User: The target is a nucleotidyl transferase AbiEii/AbiGii toxin family protein from the Terrabacteria group, possibly one domain of it.

Target: ECLVGVPAAVAVPCMTIPWQIAQKLHAVTAVLEEPKVNDRAHDLVDLQLLEGLLLDADLMPTRSACIAIFEARAQHPWPPRVATLPHWPLIYAGALEGLDHLELARTVDAAAQAVQRFVARIDRATKR

Starting antibody Fv, numbered sequentially along each chain (H: heavy, L: light): VH: QVQLKQSDAELVKPGASVKISCKASGYISDNPRIHWVKQKPEQGLDWIGYIVIGDGDTKYNEKFKDKVTLTADKSSSTASMHLNSLTSEDSAVYFCKRRVSFRYYWGQGTTLTVSS VL: DILMTQSHKFMSTSVGDRVSITCKASQDVSNILAWYQQKPGRSPKVLIYSASNRHTGVPDRFTGSGSGTDFTLTISNVQSEDLTDYFCQQDANGRLTFGVGTKLELK

The two are predicted to dock like this:
């Protein structure tokens, strides 16, 4: 994993940015079976940063990756609803530590709204 | 594409006030952060401060706190820098800049000339 | 404020050479440091972000290194278009400070 702001975990080939967005969108919007709870609020930070890397880019590759990932996983549909959970504010605040220099939403609810808008932009992508 | 477009060059008299604007386009987040930077000819860059367009939050370099007032208009996505009581020391090129994730965007610069 | 010091205001080099420009922060800025190139009358152009990452479109001959307080921009195989001004910027505390710059000149 070679993305800026995402720590390297193992020596693996870098995933493309569209693929990373699709994986994180699926993970952060997953509804898990009890007793598991979705703890992925930090992906909202990553998704805001990844959107910033694609501001001038064609989003068709990202849309294709999202559809492929959501279909392959077959757990919930594309496009997802980006909702927050009651325990997420603390997780999100922790994920923001050391990132004061970046243009990031300050609350988890604002972050979810920003990522929801990103999902909509991806879903509206068409060939040009 | 993300752009920062600044207002045109200004020629003003000492003692006057001036407004320099910076319009952000191409990607509108809820809270764009616009930094302002001063550069005198053949000199380094001085950070003036920033304003967040959405909520109006500001931070100033103490050196400029009595000289500069930063404002923003969310509907036009425009940040403005107001300089008061102009002297020849205020003659410079003023830049706005924005950082989105790991992309850096600079306005084209606005030249201010304060001449008697 | 965090002071950014570039020890050489001018550096002489030749086309094809390797040159290293240094920047020292008065406090630990982690890797939150950028390098800029600026040509006369132009806006600064970012070369390196997060101390070591090349910005999109920047040639491979530009390399950033360092962390904490000591940072280096290295230009390998200097080209004639590289003979201009370079400065660092930190953003670790939300208050930008800039090095005064190093002008790279033909020997």
């Amino acid at each position: 994993e070679c993305l800026v702001g995402v720590p390297a975990a193992v020596a693996v080939p870098c995933m493309t940015i569209p693929w990373q967005i699709a994986q994180k969108l699926h993970a952060v919007t997953a509804v898990l079976e009890e007793p598991k709870v979705n703890d992925r609020a930090h992906d909202l930070v990553d998704l805001q940063l990844l959107e910033g890397l694609l501001l001038d880019a064609d989003l068709m590759p990202t849309r294709s990756a999202c559809i492929a990932i959501f279909e392959a996983r077959a757990q919930h549909p594309w496009p997802p609803r980006v909702a927050t959970l009651p325990h997420w504010p603390l997780i999100y605040a922790g994920a923001l530590e050391g990132l004061d220099h970046l243009e990031l939403a300050r609350t988890v609810d604002a972050a979810a709204q920003a990522v929801q808008r990103f999902v909509a932009r991806i879903d509206r992508a068409t060939k040009r | 594409q993300v752009q920062l477009k600044q207002s045109d060059a200004e020629l003003v008299k000492p003692g006057a006030s001036v407004k320099i604007s910076c319009k952000a386009s191409g990607y509108i987040s809820d809270n764009p952060r616009i930094h302002w930077v001063k550069q005198k000819p053949e000199q380094g860059l001085d950070w003036i401060g920033y304003i967040v367009i959405g909520d109006g939050d500001t931070k100033y370099n103490e050196k400029f706190k009595d000289k500069v007032t930063l404002t923003a208009d969310k509907s036009s996505s425009t940040a403005s820098m107001h300089l008061n009581s102009l002297t020849s020391e205020d003659s410079a090129v003023y830049f706005c800049k924005r950082r989105v994730s790991f992309r850096y965007y600079w306005g084209q610069g606005t030249t201010l000339t304060v001449s008697s | 404020d965090i002071l950014m010091t570039q020890s050489h205001k001018f550096m002489s080099t030749s086309v094809g050479d390797r040159v290293s420009i240094t920047c020292k922060a008065s406090q630990d800025v982690s890797n939150i440091l950028a390098w800029y190139q600026q040509k006369p009358g132009r806006s600064p152009k970012v070369l390196i972000y997060s101390a070591s990452n090349r910005h999109t479109g920047v040639p491979d001959r530009f390399t950033g290194s360092g962390s904490g307080t000591d940072f280096t921009l290295t230009i390998s195989n200097v080209q004639s278009e590289d003979l201009t001004d370079y400065f660092c910027q930190q953003d670790a505390n939300g208050r930008l400070t800039f090095g005064v710059g190093t002008k790279l000149e033909l020997k």

Advisor: All structures and binding effects here are computed rather than measured.

User: What does H:p.Ser101Gln do in CDR-H3?

Advisor: Predicted affinity decreases. H:Ser101 hydrogen-bonds to the backbone of target Leu49 and nestles against Leu49 and Gly52. Glutamine yields no reliable pose, perhaps because it is too long here. The starting design remains the reference.

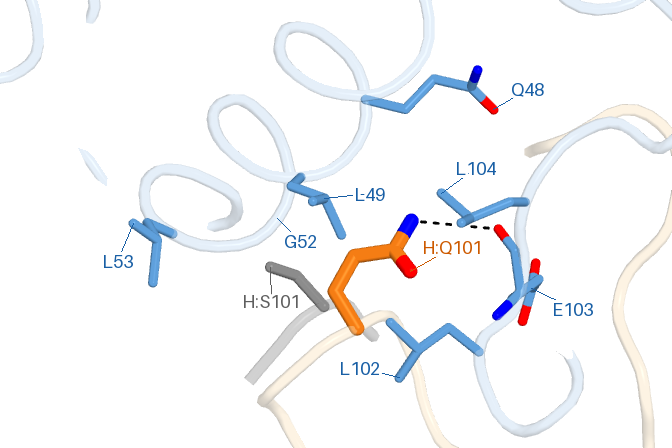
H:p.Ser101Gln near target Leu49 and Gly52, with the old side chain gray, the new orange and the target blue. The close-ups each come from a single predicted structure, whose polar contacts are dashed; the text counts only contacts that most of the models share.

User: What about L:p.Val29Ile + L:p.Ile32Asn + L:p.Asp91Ala?

Advisor: Predicted affinity is about level, so the reference stays. Position L:29, in CDR-L1, makes no steady contact either way, while L:32 and L:91 go from resting on target His101 to grazing it. The H:Arg33 backbone gains a hydrogen bond to target Glu103, but H:Tyr27 loses its hold on target Glu51, and these may cancel.

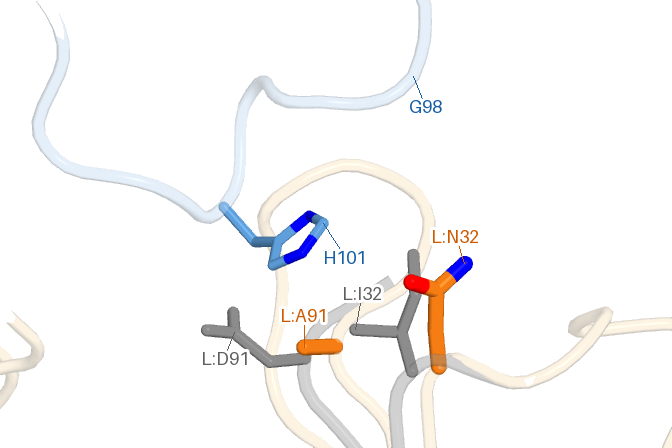
L:p.Ile32Asn + L:p.Asp91Ala near target Gly98 and His101.

User: And L:p.Asp91Ser alone, in CDR-L3?

Advisor: By the model, this is more likely to bind, and it becomes the reference. Serine only brushes target His101, but the backbone bond from H:Arg33 to target Glu103 appears again, now without the H:Tyr27 loss. Shedding a negative charge may suit a target loop that carries Asp100 and Glu103.

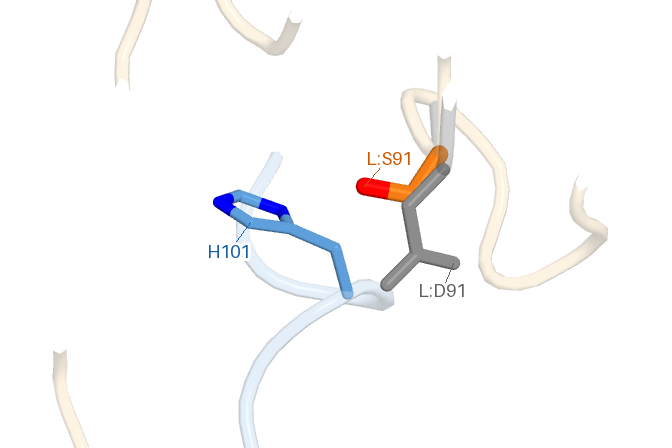
L:p.Asp91Ser beside target His101.

User: How does H:p.Ser101Gln fare on this reference?

Advisor: Predicted affinity decreases sharply, so it is dropped. Glutamine still lies against target Leu49 and Gly52, but its hydrogen bond moves from the Leu49 backbone to that of Gln48. H:Arg103 also loses its bond to the target Leu53 backbone, suggesting that the longer side chain unsettles this version of the loop.

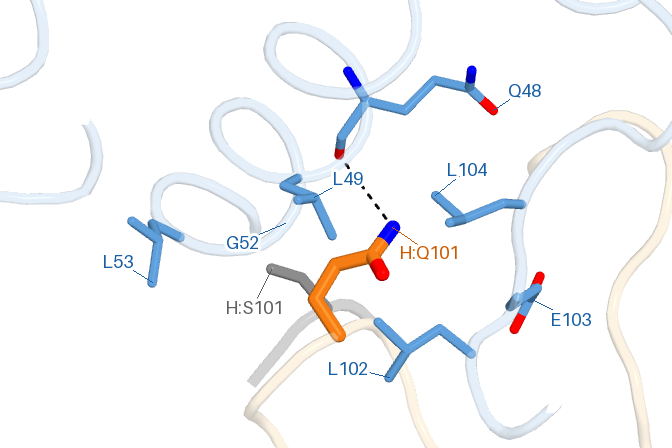
H:p.Ser101Gln among target Gln48, Leu49, Gly52 and Leu53.

User: What happens with H:p.Tyr104Phe?

Advisor: Predicted affinity increases, and the mutation joins the reference. Neither residue at this CDR-H3 position touches the target steadily, so contacts don't explain the gain. Removing the hydroxyl might help the loop settle.

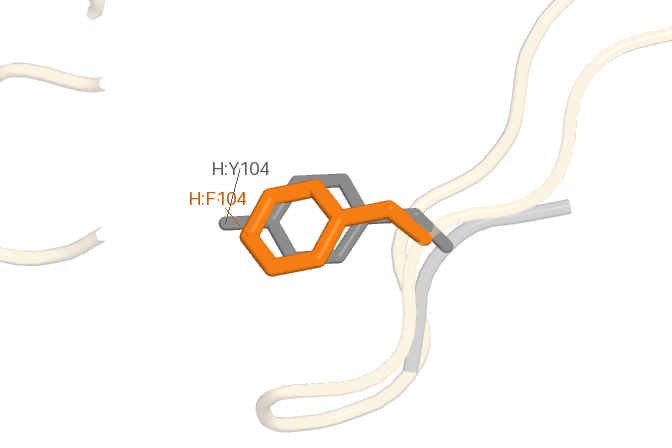
H:p.Tyr104Phe, with no target residue close enough to draw.

User: And next door, H:p.Tyr105Glu?

Advisor: The design is far less likely to bind, by the model, and is set aside. Tyrosine only skims target Leu55, yet glutamate leaves no dependable pose. The ring may support CDR-H3, or a negative charge may be unwelcome near target Glu51 and Asp56.

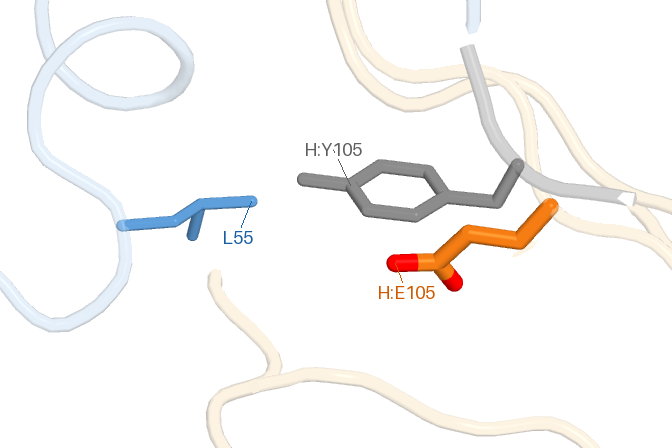
H:p.Tyr105Glu near target Leu55.

User: What does the next round, H:p.Phe102Thr, show?

Advisor: Predicted affinity hardly moves, and the reference is unchanged. Threonine gives up most of the ring's packing on target Leu53. H:Ser101 lets go of target Leu49, and H:Asp57 loses its salt bridge to target Arg106. In apparent compensation, H:Tyr27 settles against target Gly52, and H:Asp30 against target Ala114 and Arg117.

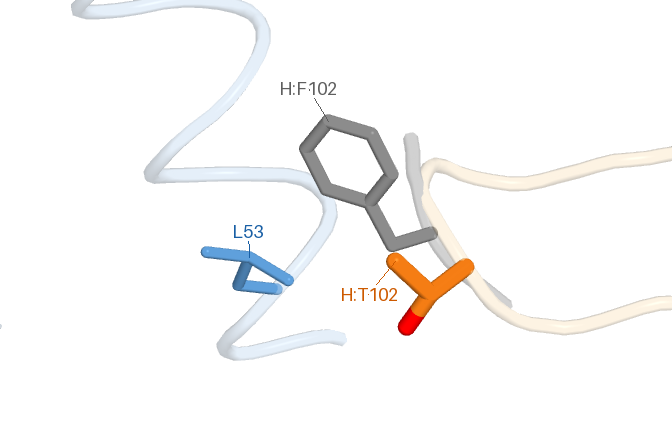
H:p.Phe102Thr beside target Leu53.

User: What about H:p.Ser101Gln + H:p.Phe102Thr + H:p.Tyr105Phe?

Advisor: Predicted affinity increases, and all three enter the reference. H:Gln101 keeps serine's backbone bond to target Leu49 and its packing on Leu49 and Gly52, and also reaches Leu53, which H:Thr102 only grazes. H:Phe105 skims target Leu55 as tyrosine did. Elsewhere, H:Asp30 leans on target Ala114 and Arg117, and H:Arg33 adds a bond to the target Leu102 backbone.

Glutamine lowered predicted affinity both times it had H:Phe102 beside it, so the smaller neighbor may make room. The residues at H:104 and H:105 also differ from those rounds, however, and no single mutation can take the credit.

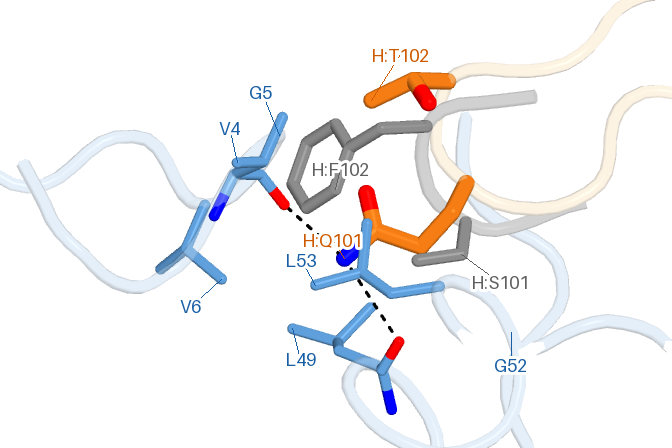
H:p.Ser101Gln + H:p.Phe102Thr near target Leu49, Gly52 and Leu53.

User: How about H:p.Tyr50Lys + H:p.Thr102Ala + L:p.Asn93His?

Advisor: A large decrease in predicted affinity leaves the reference in place. Position H:50, in CDR-H2, has no steady target contact before or after, and L:93 still just brushes target Asp100. Alanine loses threonine's light touch on target Leu53. Although H:Arg33 now lies against target Glu103, H:Gln101 loses its bond to target Leu49. That loss may matter, but its cause isn't isolated.

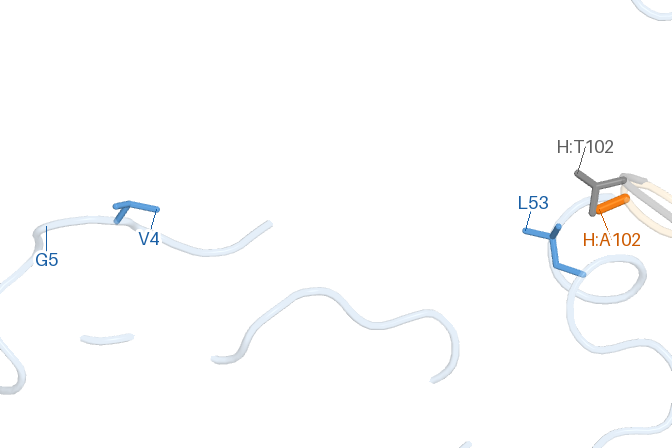
H:p.Thr102Ala near target Val4, Gly5 and Leu53.

User: And H:p.Arg33Lys + H:p.Arg103Lys + L:p.Ile32Thr?

Advisor: The model makes this much less likely to bind, and none is kept. In CDR-H1, H:Lys33 retains arginine's bonds to target Asp100 and Glu103 but misses the Leu102 backbone. H:Lys103 loosens the packing on target Leu55, while L:Thr32 still rests on target His101. A new salt bridge from H:Asp55 to target Arg106 is evidently not enough to compensate.

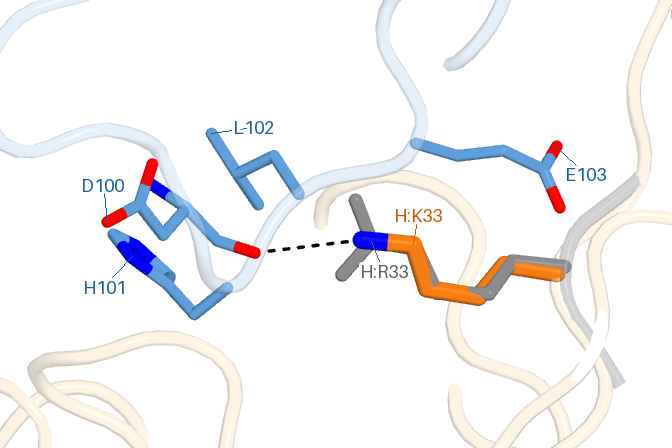
H:p.Arg33Lys beside target Asp100, His101, Leu102 and Glu103.

User: What does H:p.Arg33Lys do by itself?

Advisor: Predicted affinity decreases, though less steeply, so arginine stays. The bond to target Leu102 again disappears, as does the one from H:Tyr27 to target Glu51. Arginine's branched tip can probably span backbone carbonyls that lysine's amine cannot. The steeper fall in the previous round suggests that at least one of the other mutations hurt too.

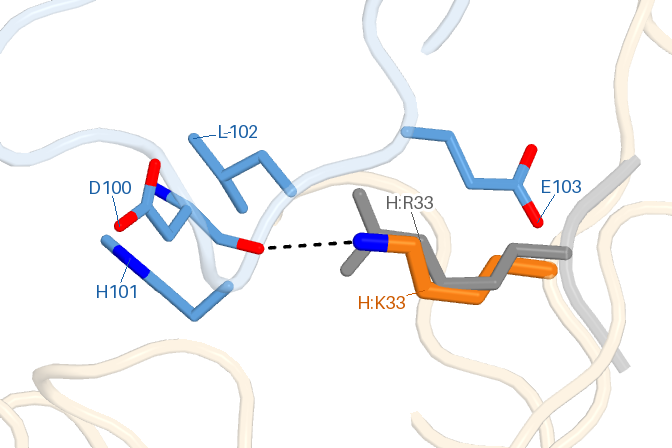
H:p.Arg33Lys alone, near the target loop from Asp100 to Glu103.

User: What about H:p.Tyr50Gly?

Advisor: Predicted affinity decreases greatly, and the reference holds. Tyrosine has no steady target contact, yet with glycine the model finds no trustworthy pose. The ring may brace the binding loops, which would also fit the round with lysine here.

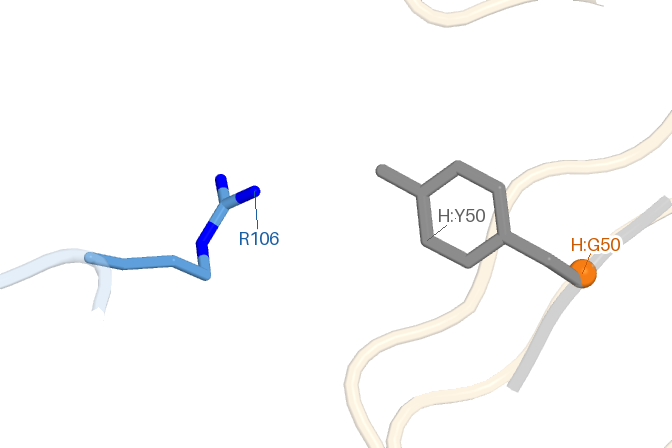
H:p.Tyr50Gly near target Arg106, with the variant laid onto the earlier pose.

User: And H:p.Val100Thr, in CDR-H3?

Advisor: This variant is far less likely to bind, by the model, so valine is retained. Valine sits against target Gly52 and Leu55, whereas threonine only grazes Leu55 and Glu103. The pose shifts: H:Gln1 loses its backbone bond to target Asp56, H:Tyr27 its packing on target Glu51, and H:Arg99 its packing on target Leu102. The two side chains are similar in size, so a hydroxyl on a nonpolar patch is the likely problem.

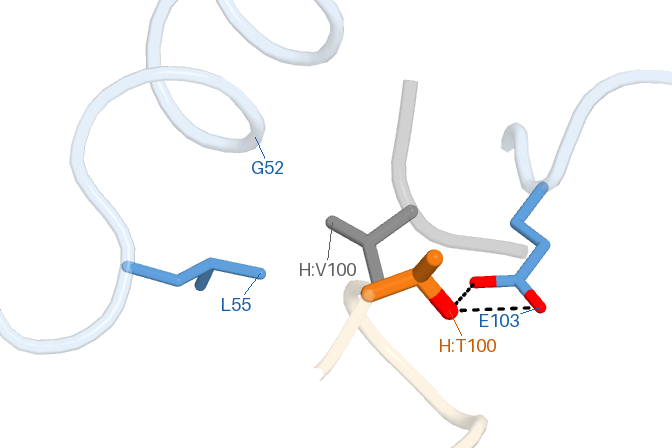
H:p.Val100Thr near target Gly52, Leu55 and Glu103.

User: What happens with H:p.Arg33Phe?

Advisor: There is a steep decrease in predicted affinity, and the reference stands. The ring cannot donate arginine's hydrogen bonds to the backbone of target Asp100 and Leu102. The antibody adopts a different pose, with H:Phe33 against target Glu33, Pro35 and Lys36, suggesting that arginine helps anchor the original one.

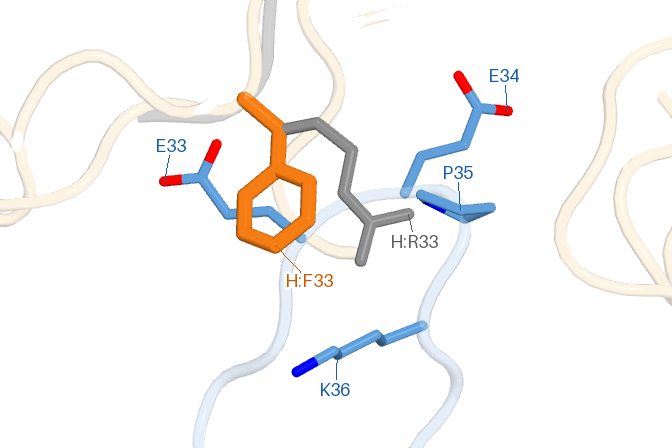
H:p.Arg33Phe near target Glu33, Pro35 and Lys36, with the old binder laid onto the new pose.

User: Which design is best overall?

Advisor: The one carrying L:p.Asp91Ser + H:p.Ser101Gln + H:p.Phe102Thr + H:p.Tyr104Phe + H:p.Tyr105Phe. Its predicted affinity is far above the starting design's, and its interface is modelled confidently.

Final design: VH: QVQLKQSDAELVKPGASVKISCKASGYISDNPRIHWVKQKPEQGLDWIGYIVIGDGDTKYNEKFKDKVTLTADKSSSTASMHLNSLTSEDSAVYFCKRRVQTRFFWGQGTTLTVSS VL: DILMTQSHKFMSTSVGDRVSITCKASQDVSNILAWYQQKPGRSPKVLIYSASNRHTGVPDRFTGSGSGTDFTLTISNVQSEDLTDYFCQQSANGRLTFGVGTKLELK

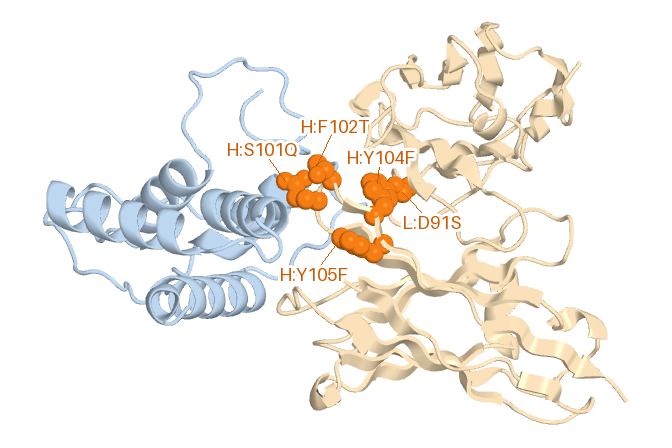
The final complex, with the target pale blue, the binder pale orange and the changed side chains as orange spheres.

User: What does this target want from a binder?

Advisor: Along the target's Leu49 to Leu55 stretch, the predictions favor nonpolar valine at H:100 and a hydrogen-bond donor at H:101 that reaches the Leu49 backbone. That donor can be serine, or glutamine when accompanied by H:Thr102, H:Phe104 and H:Phe105. H:Tyr27 holds target Glu51, and H:Arg103 covers target Leu55.

At the target's Asp100 to Glu103 loop, they favor arginine at H:33 to bind the backbone, and serine over aspartate at L:91. The best model also pairs H:Ser29 and H:Arg98 with target Glu103, H:Arg99 with target Leu102, L:Ile32 with target His101, and H:Asp30 with target Arg117, though none of these is varied alone.

The predictions disfavor lysine or phenylalanine at H:33, threonine at H:100, glutamine at H:101 as a lone change, and replacing the rings at H:50 or H:105 with glycine or glutamate, respectively, even though those rings hardly meet the target.